Interviewer: The target is ribosome-binding factor A from Gammaproteobacteria: MREFKRTDRVADQLQQELAVLIQREIKDPRLGMVTVSSVKVSRDLGYADIYITLLGENDAARIDENLKVLRHARGFLRSQIANRIKLRHVPELRFHYDESVVRGQRLSSLIDEAVADDRRRHEDDDEDEVR

The starting minibinder is: QSLEEMLREIANAGKAKKLMREILKDGLKILREQAKKGPKFPIPNKEILKFLRNQLYLERERFPEEDFDDIDAAFKRFIRQQ

The predicted pose of the binder on its target:
Amino acid sequence: MREFKRTDRVADQLQQELAVLIQREIKDPRLGMVTVSSVKVSRDLGYADIYITLLGENDAARIDENLKVLRHARGFLRSQIANRIKLRHVPELRFHYDESVVRGQRLSSLIDEAVADDRRRHEDDDEDEVR
Amino acid sequence: QSLEEMLREIANAGKAKKLMREILKDGLKILREQAKKGPKFPIPNKEILKFLRNQLYLERERFPEEDFDDIDAAFKRFIRQQ
């Protein structure tokens, strides 16, 4: 579908740039470890819905605090996006918390399964170096 | 398909395999440290993959464009499957 390709490309670009901008350019100690989970752009490119998560935090007050910081920074973020992506009009940014994160597999499972790294998988790197 | 298998495929999706492995290792370390700070709660594989994808974006300029696109496509594929 022609409409999906254009908005998908813009959404991908916004997600990439926002991940960098939020992590590196917003200097607010109230921000936690914000992850840009997904971006959805309206068909007319008038607005973009930005879904975020907070790594290791699920407290409603902290979530609201982080959303407020991001919403306050919208003008700055739009200005930076205009410098990084060639768009005729930068979409209005609307920030939401990604509610899907409250259900899922435990992080302890991942840590236990850090077998990819902690199972001495460094042995692959070691074998390469031993040669 | 386990998270370990997905991350291994992601690490091998492009030519800069050593760099991608470093990024994944650093990202998993951050996840581990964050898990220690607050109440334990489940984090779905989809969120873990999205977090690690964001870590890739922070290092975007260290990859050739084709290499970055191949790696990001692998992330997208696994995220969609979750």
């Amino acid at each position: 579908m022609r409409e999906f390709k254009r908005t998908d490309r813009v959404a991908d670009q916004l997600q990439q740039e926002l991940a960098v901008l939020i992590q590196r350019e917003i200097k607010d100690p109230r921000l936690g470890m914000v992850t840009v989970s997904s971006v959805k752009v309206s068909r007319d490119l008038g607005y973009a819905d930005i879904y975020i998560t907070l790594l290791g935090e699920n407290d409603a007050a902290r979530i609201d605090e982080n959303l407020k910081v991001l919403r306050h920074a919208r003008g700055f973020l739009r200005s930076q996006i205009a410098n990084r992506i060639k768009l005729r009009h930068v979409p209005e940014l609307r920030f939401h918390y990604d509610e899907s994160v409250v259900r899922g597999q435990r992080l302890s499972s991942l840590i236990d399964e850090a077998v990819a790294d902690d199972r001495r998988r460094h042995e692959d790197d070691d074998e390469d170096e031993v040669r | 398909q386990s998270l370990e298998e997905m991350l291994r495929e992601i690490a091998n999706a492009g030519k800069a395999k050593k760099l991608m492995r470093e990024i994944l290792k650093d990202g998993l370390k951050i996840l581990r440290e964050q898990a220690k700070k607050g109440p334990k709660f489940p984090i779905p594989n989809k969120e873990i993959l999205k977090f690690l994808r964001n870590q890739l974006y922070l290092e975007r300029e260290r990859f050739p464009e084709e290499d970055f696109d191949d790696i990001d496509a692998a992330f997208k594929r696994f995220i969609r499957q979750q």

Designer: All structures and binding outcomes here are a model's predictions, not measurements.

Interviewer: What does I48E do in the binder's third helix?

Designer: Ile48 has no stable contact with the target. Predicted affinity decreases sharply, and the model finds no reliable pose. Isoleucine may support the binder's own core, where a charge would be costly.

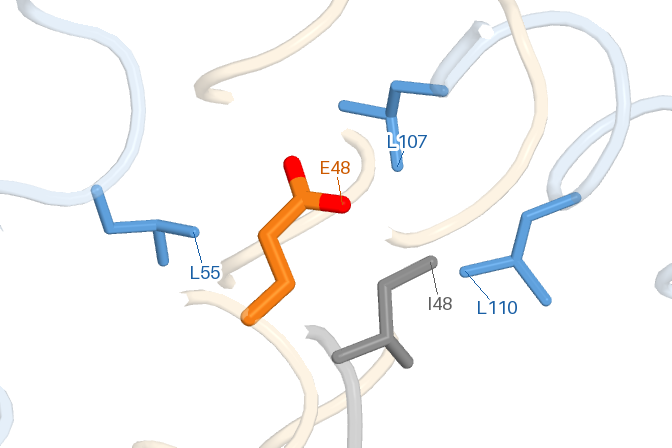
I48E overlaid on the earlier pose, with the old side chain gray, the new orange, and target Leu55, Leu107 and Leu110 blue. Each close-up shows one of several predicted models, with close polar atoms joined by dashes; some don't hold up in repeat predictions, and the text doesn't count them.

Interviewer: And R60K, in the same helix?

Designer: Arg60 grazes target Gln16 and Glu17. This variant scores above the start and becomes the current lead. The pose shifts and Lys60 hydrogen-bonds to target Gln16, perhaps because its compact amine fits better there.

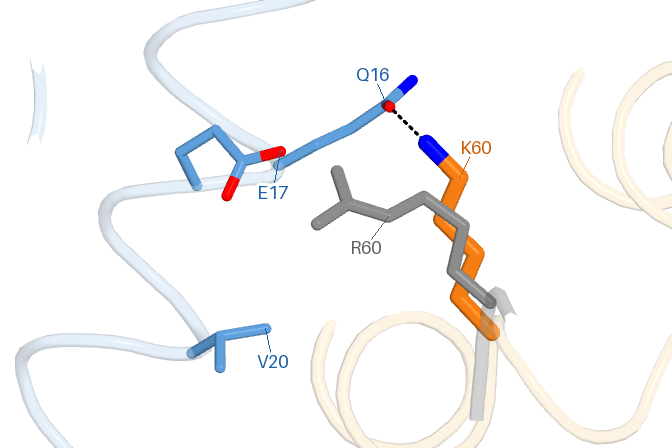
R60K with target Gln16, Glu17 and Val20.

Interviewer: What about R8Q with I48W?

Designer: Arg8, in helix 1, brushes target Arg121, while Ile48 has no regular partner. The pair is far less likely to bind, by the model, and lacks a dependable pose. Bulky tryptophan might disturb the fold, but neither change is isolated.

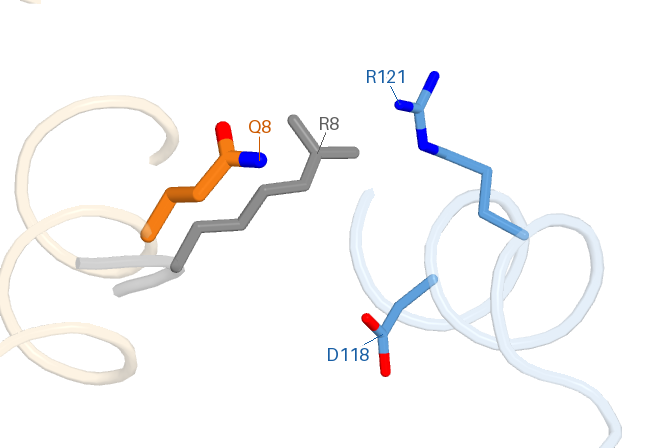
R8Q with target Asp118 and Arg121.

Interviewer: How does G38N fare, in the loop after helix 2?

Designer: Gly38 lightly touches target Gly56. Predicted affinity increases, so the change is kept. Asn38 makes equally faint contact, but binder Gln34 gains a hydrogen bond to target Leu55's backbone, and binder Ile43 and Glu47 settle against target Gly56 and Leu55, respectively. Replacing flexible glycine may reposition the loop.

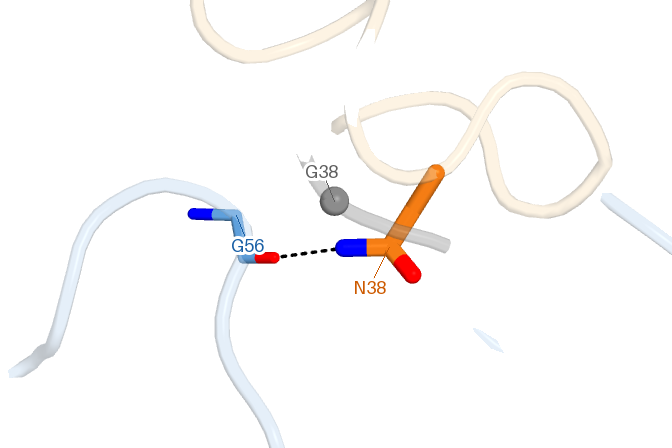
G38N with target Gly56, the old binder overlaid on the new pose.

Interviewer: And F41Y, in that loop?

Designer: In the current lead, Phe41 only skims target Gln105. Tyrosine is expected to help and is carried forward. It rests against target Gly56 and Asn58, while binder Asn54 gains packing with target Val36. A more polar ring plausibly suits this target loop.

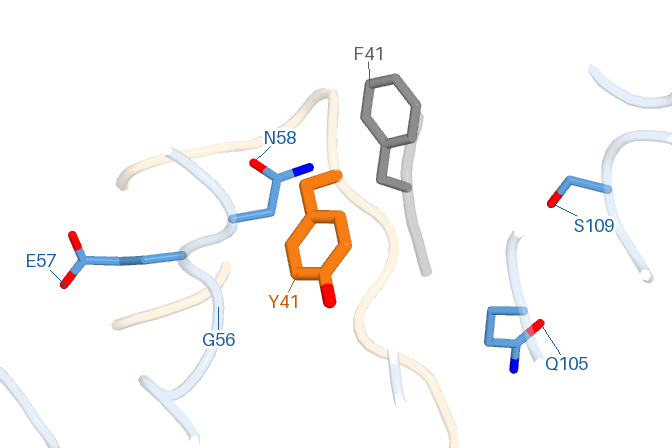
F41Y with target Gly56, Glu57, Asn58 and Gln105.

Interviewer: Suppose I43V comes with L58F?

Designer: Loop residue Ile43 covers target Leu55 and Gly56, and Leu58 in helix 3 meets target Val20, Gln23 and Arg24. The variant scores below the current lead. Val43 scarcely reaches its partners, and Phe58's packing moves from target Arg24 toward Ala19. Either could be responsible.

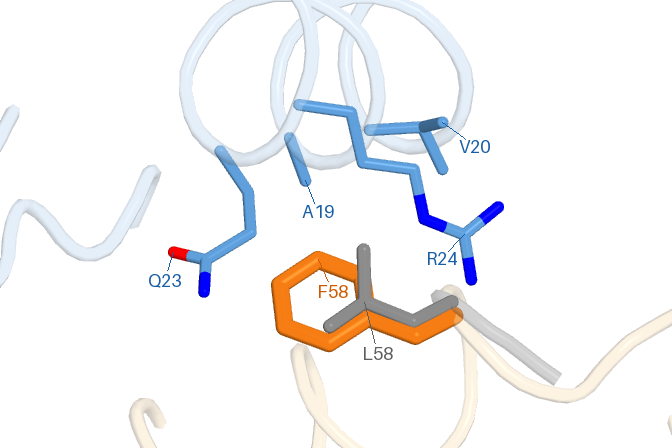
L58F with target Ala19, Val20, Gln23 and Arg24.

Interviewer: What about I43K?

Designer: This puts a charge where isoleucine meets target Leu55 and Gly56. It is far inferior by the score. Lys43 hardly touches Leu55, and binder Gln34 loses its hydrogen bond and Tyr41 its packing. The loop seems to need a nonpolar support with sufficient reach.

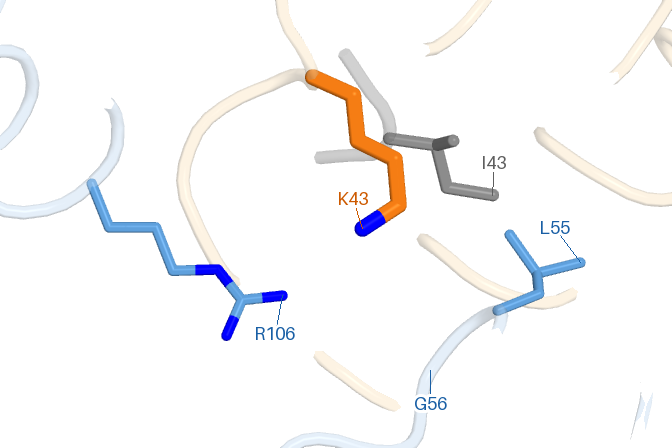
I43K with target Leu55, Gly56 and Arg106.

Interviewer: And Q34E with F68H?

Designer: Gln34 in helix 2 bonds to target Leu55's backbone, and Phe68 in helix 4 leans on target Gln16. Predicted affinity decreases greatly. Glu34 still packs but loses the bond, possibly because it lacks glutamine's donor group, and His68 makes no lasting contact. Their shares of the loss are unknown.

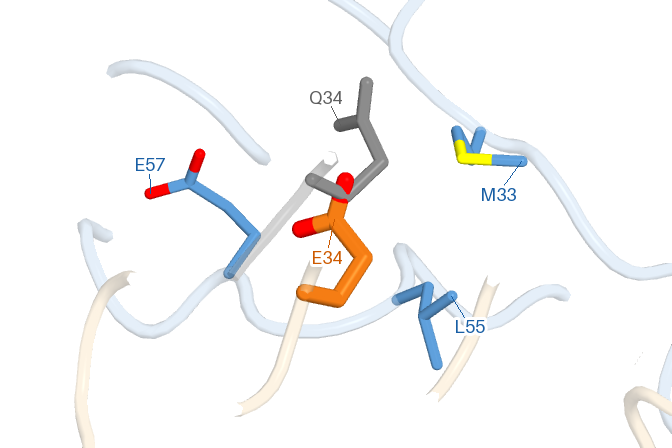
Q34E with target Met33, Leu55 and Glu57.

Interviewer: What happens with E9I, in helix 1?

Designer: Glu9 has no consistent target partner. The score is about level, so the current lead stays. Ile9 finds no partner either, which probably explains it.

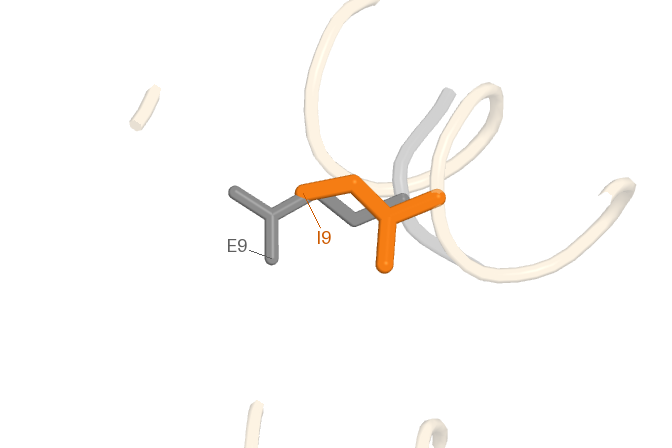
E9I, with no target residue near enough to draw.

Interviewer: How about F51Y and N54F, both in helix 3?

Designer: Phe51 lies against target Met33 and Leu55. Asn54 contacts target Ala19, Thr35 and Val36, hydrogen-bonding to Val36's backbone. Together the changes are expected to hurt badly. Both rings keep those neighbors, but phenylalanine's side chain cannot supply the bond, and binder Lys50, Tyr57 and Phe68 lose contacts. Crowding or a hydroxyl on a greasy patch could also contribute.

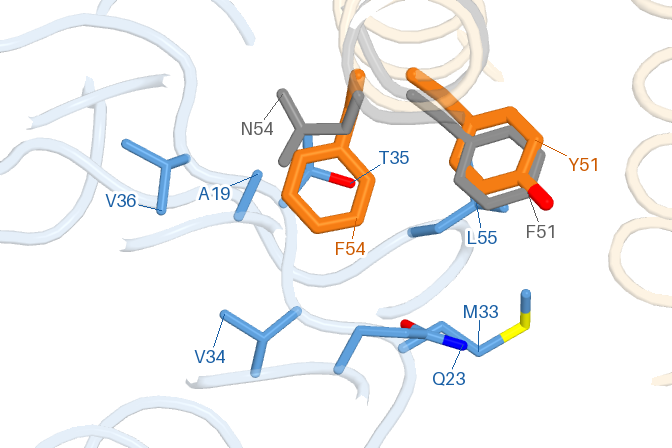
N54F and F51Y with target Ala19, Met33, Thr35, Val36 and Leu55.

Interviewer: And F51S alone?

Designer: It removes the ring covering target Met33 and Leu55, and scores far below the current lead. Ser51 reaches only Leu55, and binder Gln34, Tyr41 and Pro44 lose contacts too. Serine is probably too small and polar for this patch.

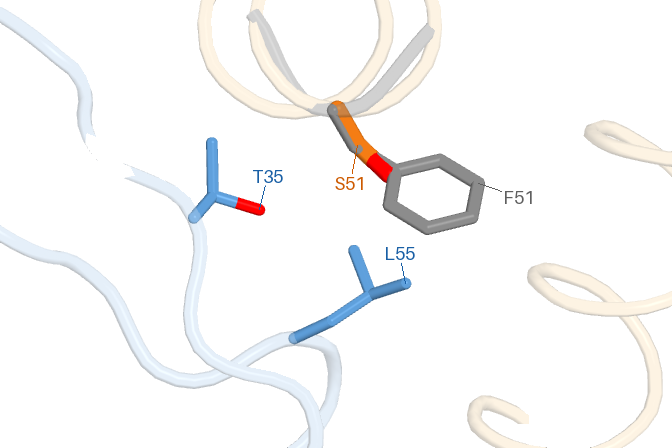
F51S with target Thr35 and Leu55, the old binder overlaid on the new pose.

Interviewer: What does F51E do?

Designer: Glutamate replaces the same ring, and binding is much less likely, by the model. No trustworthy pose emerges. Burying a charge against those hydrophobic side chains is presumably unfavorable.

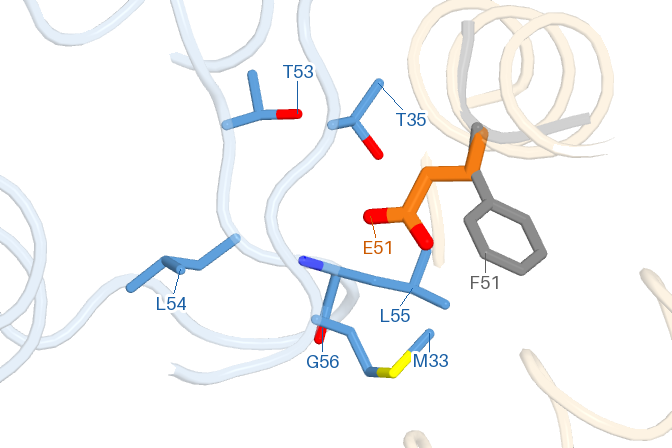
F51E overlaid on the earlier pose, with target Met33, Thr35 and Leu55.

Interviewer: And K50V with R53Q, in helix 3?

Designer: Lys50 hydrogen-bonds to target Ser37 and forms a salt bridge with target Asp98, while Arg53 just reaches target Gln15. The pair is superior by the score, and both join the current lead. Val50 sits against target Thr35 and Ser37, Gln53 hydrogen-bonds to target Gln15, and binder Lys46 bonds to target Ser100. These gains may outweigh the lost bonds, though neither change can take sole credit.

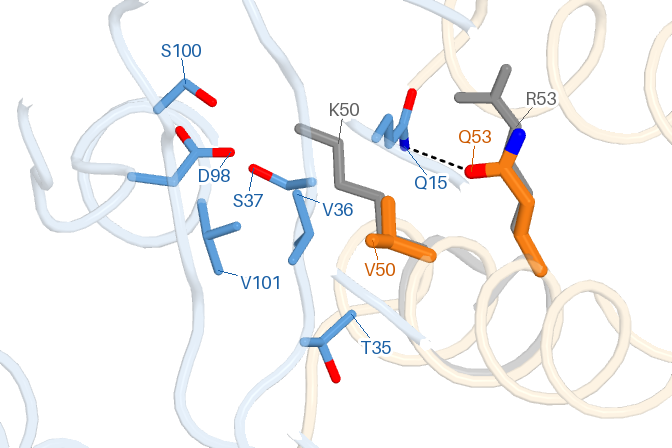
K50V and R53Q with target Gln15, Thr35, Ser37 and Asp98.

Interviewer: What about L58E?

Designer: Leu58 nestles against target Val20, Gln23 and Arg24. Predicted affinity decreases. Glu58 forms a salt bridge with Arg24, but binder Glu59 loses its own, and leucine's packing disappears. Moving a bridge apparently cannot repay that loss.

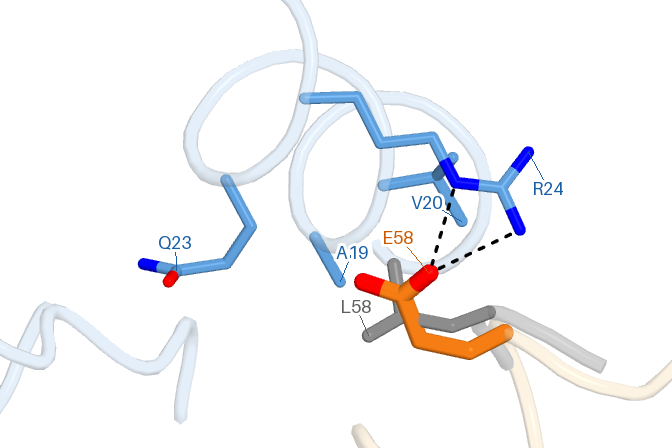
L58E with target Val20, Gln23 and Arg24.

Interviewer: How do Y41F and F51I fare together?

Designer: Tyr41 now lies along target Gly56, Glu57 and Asn58, and Phe51 covers target Met33 and Leu55. The variant scores far below the current lead. Phe41 loses steady contact, and Ile51 trades target Met33 for Thr35. That fits the earlier preferences at both positions, without showing which matters more.

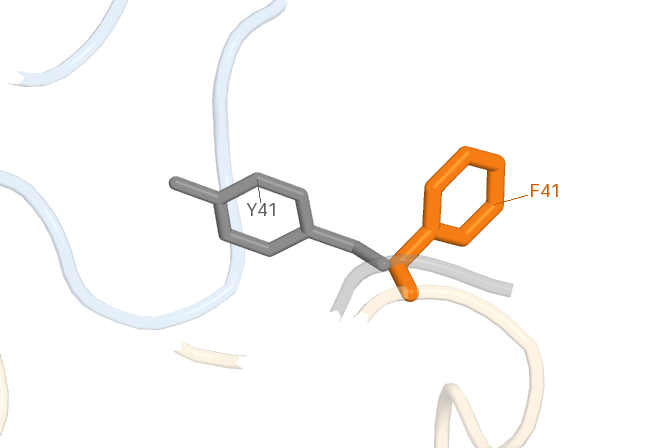
Y41F, the old binder overlaid on the new pose, with no target residue near enough to draw.

Interviewer: And the charge reversal R8E?

Designer: Arg8 now has no persistent target contact. Predicted affinity is essentially unchanged, and arginine stays. Glu8 also makes none, which suggests that I48W drove the earlier drop when paired with R8Q.

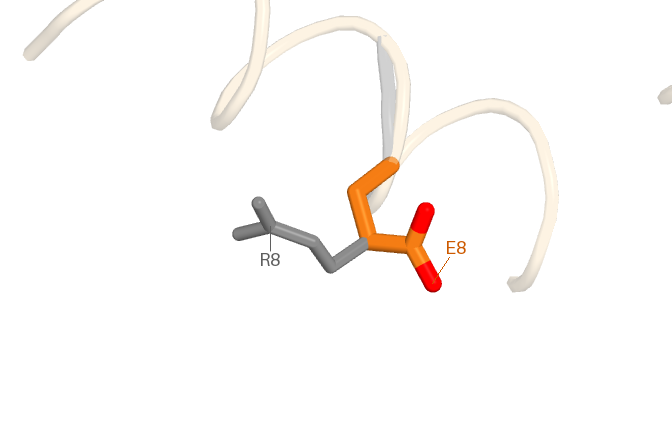
R8E, the old binder overlaid on the new pose, with no target residue in drawing range.

Interviewer: What about L31V, in helix 2?

Designer: Leu31 touches target Leu55. The variant roughly ties the current lead and is not kept. Val31 preserves that contact, so a smaller hydrophobe seems sufficient, although binder Glu59 loses its salt bridge.

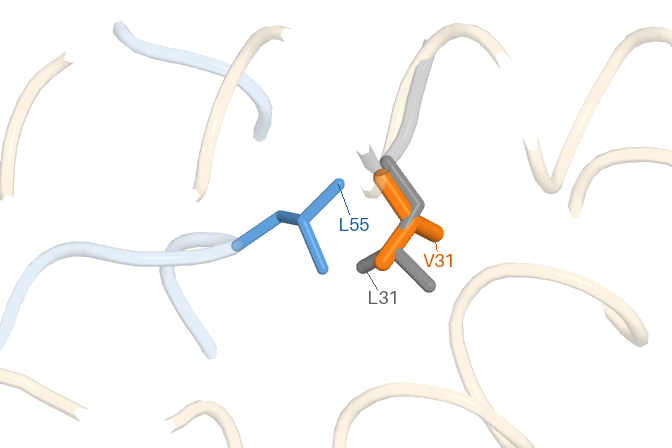
L31V with target Leu55, the old binder overlaid on the new pose.

Interviewer: And K46H with N54Y, in helix 3?

Designer: Lys46 bonds to target Ser100 and touches Val101. Asn54 meets target Ala19 and Thr35 and bonds to Val36's backbone. The changes are expected to hurt substantially. His46 merely grazes target Asp98, while Tyr54 bonds instead to the backbone of target Ala19 and Gln23. Binder Asn38, Glu47 and Val50 lose contacts. A ring at 54 may displace the binder, but both variants with one carry a second change.

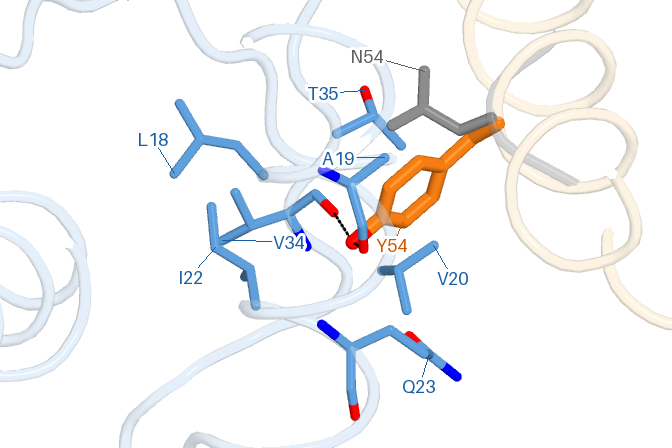
N54Y with target Ala19, Gln23 and Thr35, the old binder overlaid on the new pose.

Interviewer: Which design is best overall?

Designer: The one carrying G38N, F41Y, K50V, R53Q and R60K, which scores far above the start and has a confidently predicted interface: QSLEEMLREIANAGKAKKLMREILKDGLKILREQAKKNPKYPIPNKEILVFLQNQLYLEKERFPEEDFDDIDAAFKRFIRQQ

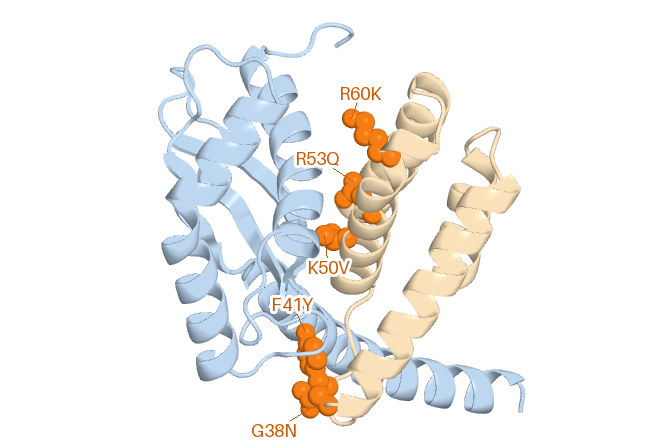
The final complex, with the target pale blue, the binder pale orange and the changed side chains as orange spheres.

Interviewer: What does this target want from a binder?

Designer: The predictions favor hydrophobic cover in two places: binder Phe51 and Ile43 over the target's Met33 and Leu55 patch, and binder Leu58 against target Val20, Gln23 and Arg24. Along the target's loop from Gly56 to Asn58, they favor asparagine at binder position 38 and tyrosine at 41.

Hydrogen bonds surround that packing. Binder Lys60 reaches target Gln16, and the amides of binder Gln34 and Asn54 engage the target's backbone. Binder Val50 and Gln53 help as a pair, and the evidence for positions 34 and 54 likewise comes from paired changes.

The predictions argue against lysine at binder position 43, glutamate at 48 or 58, small polar or acidic residues at 51, and probably large rings at 48 and 54. Positions 8, 9 and 31 tolerate the single changes tried, without predicted gain.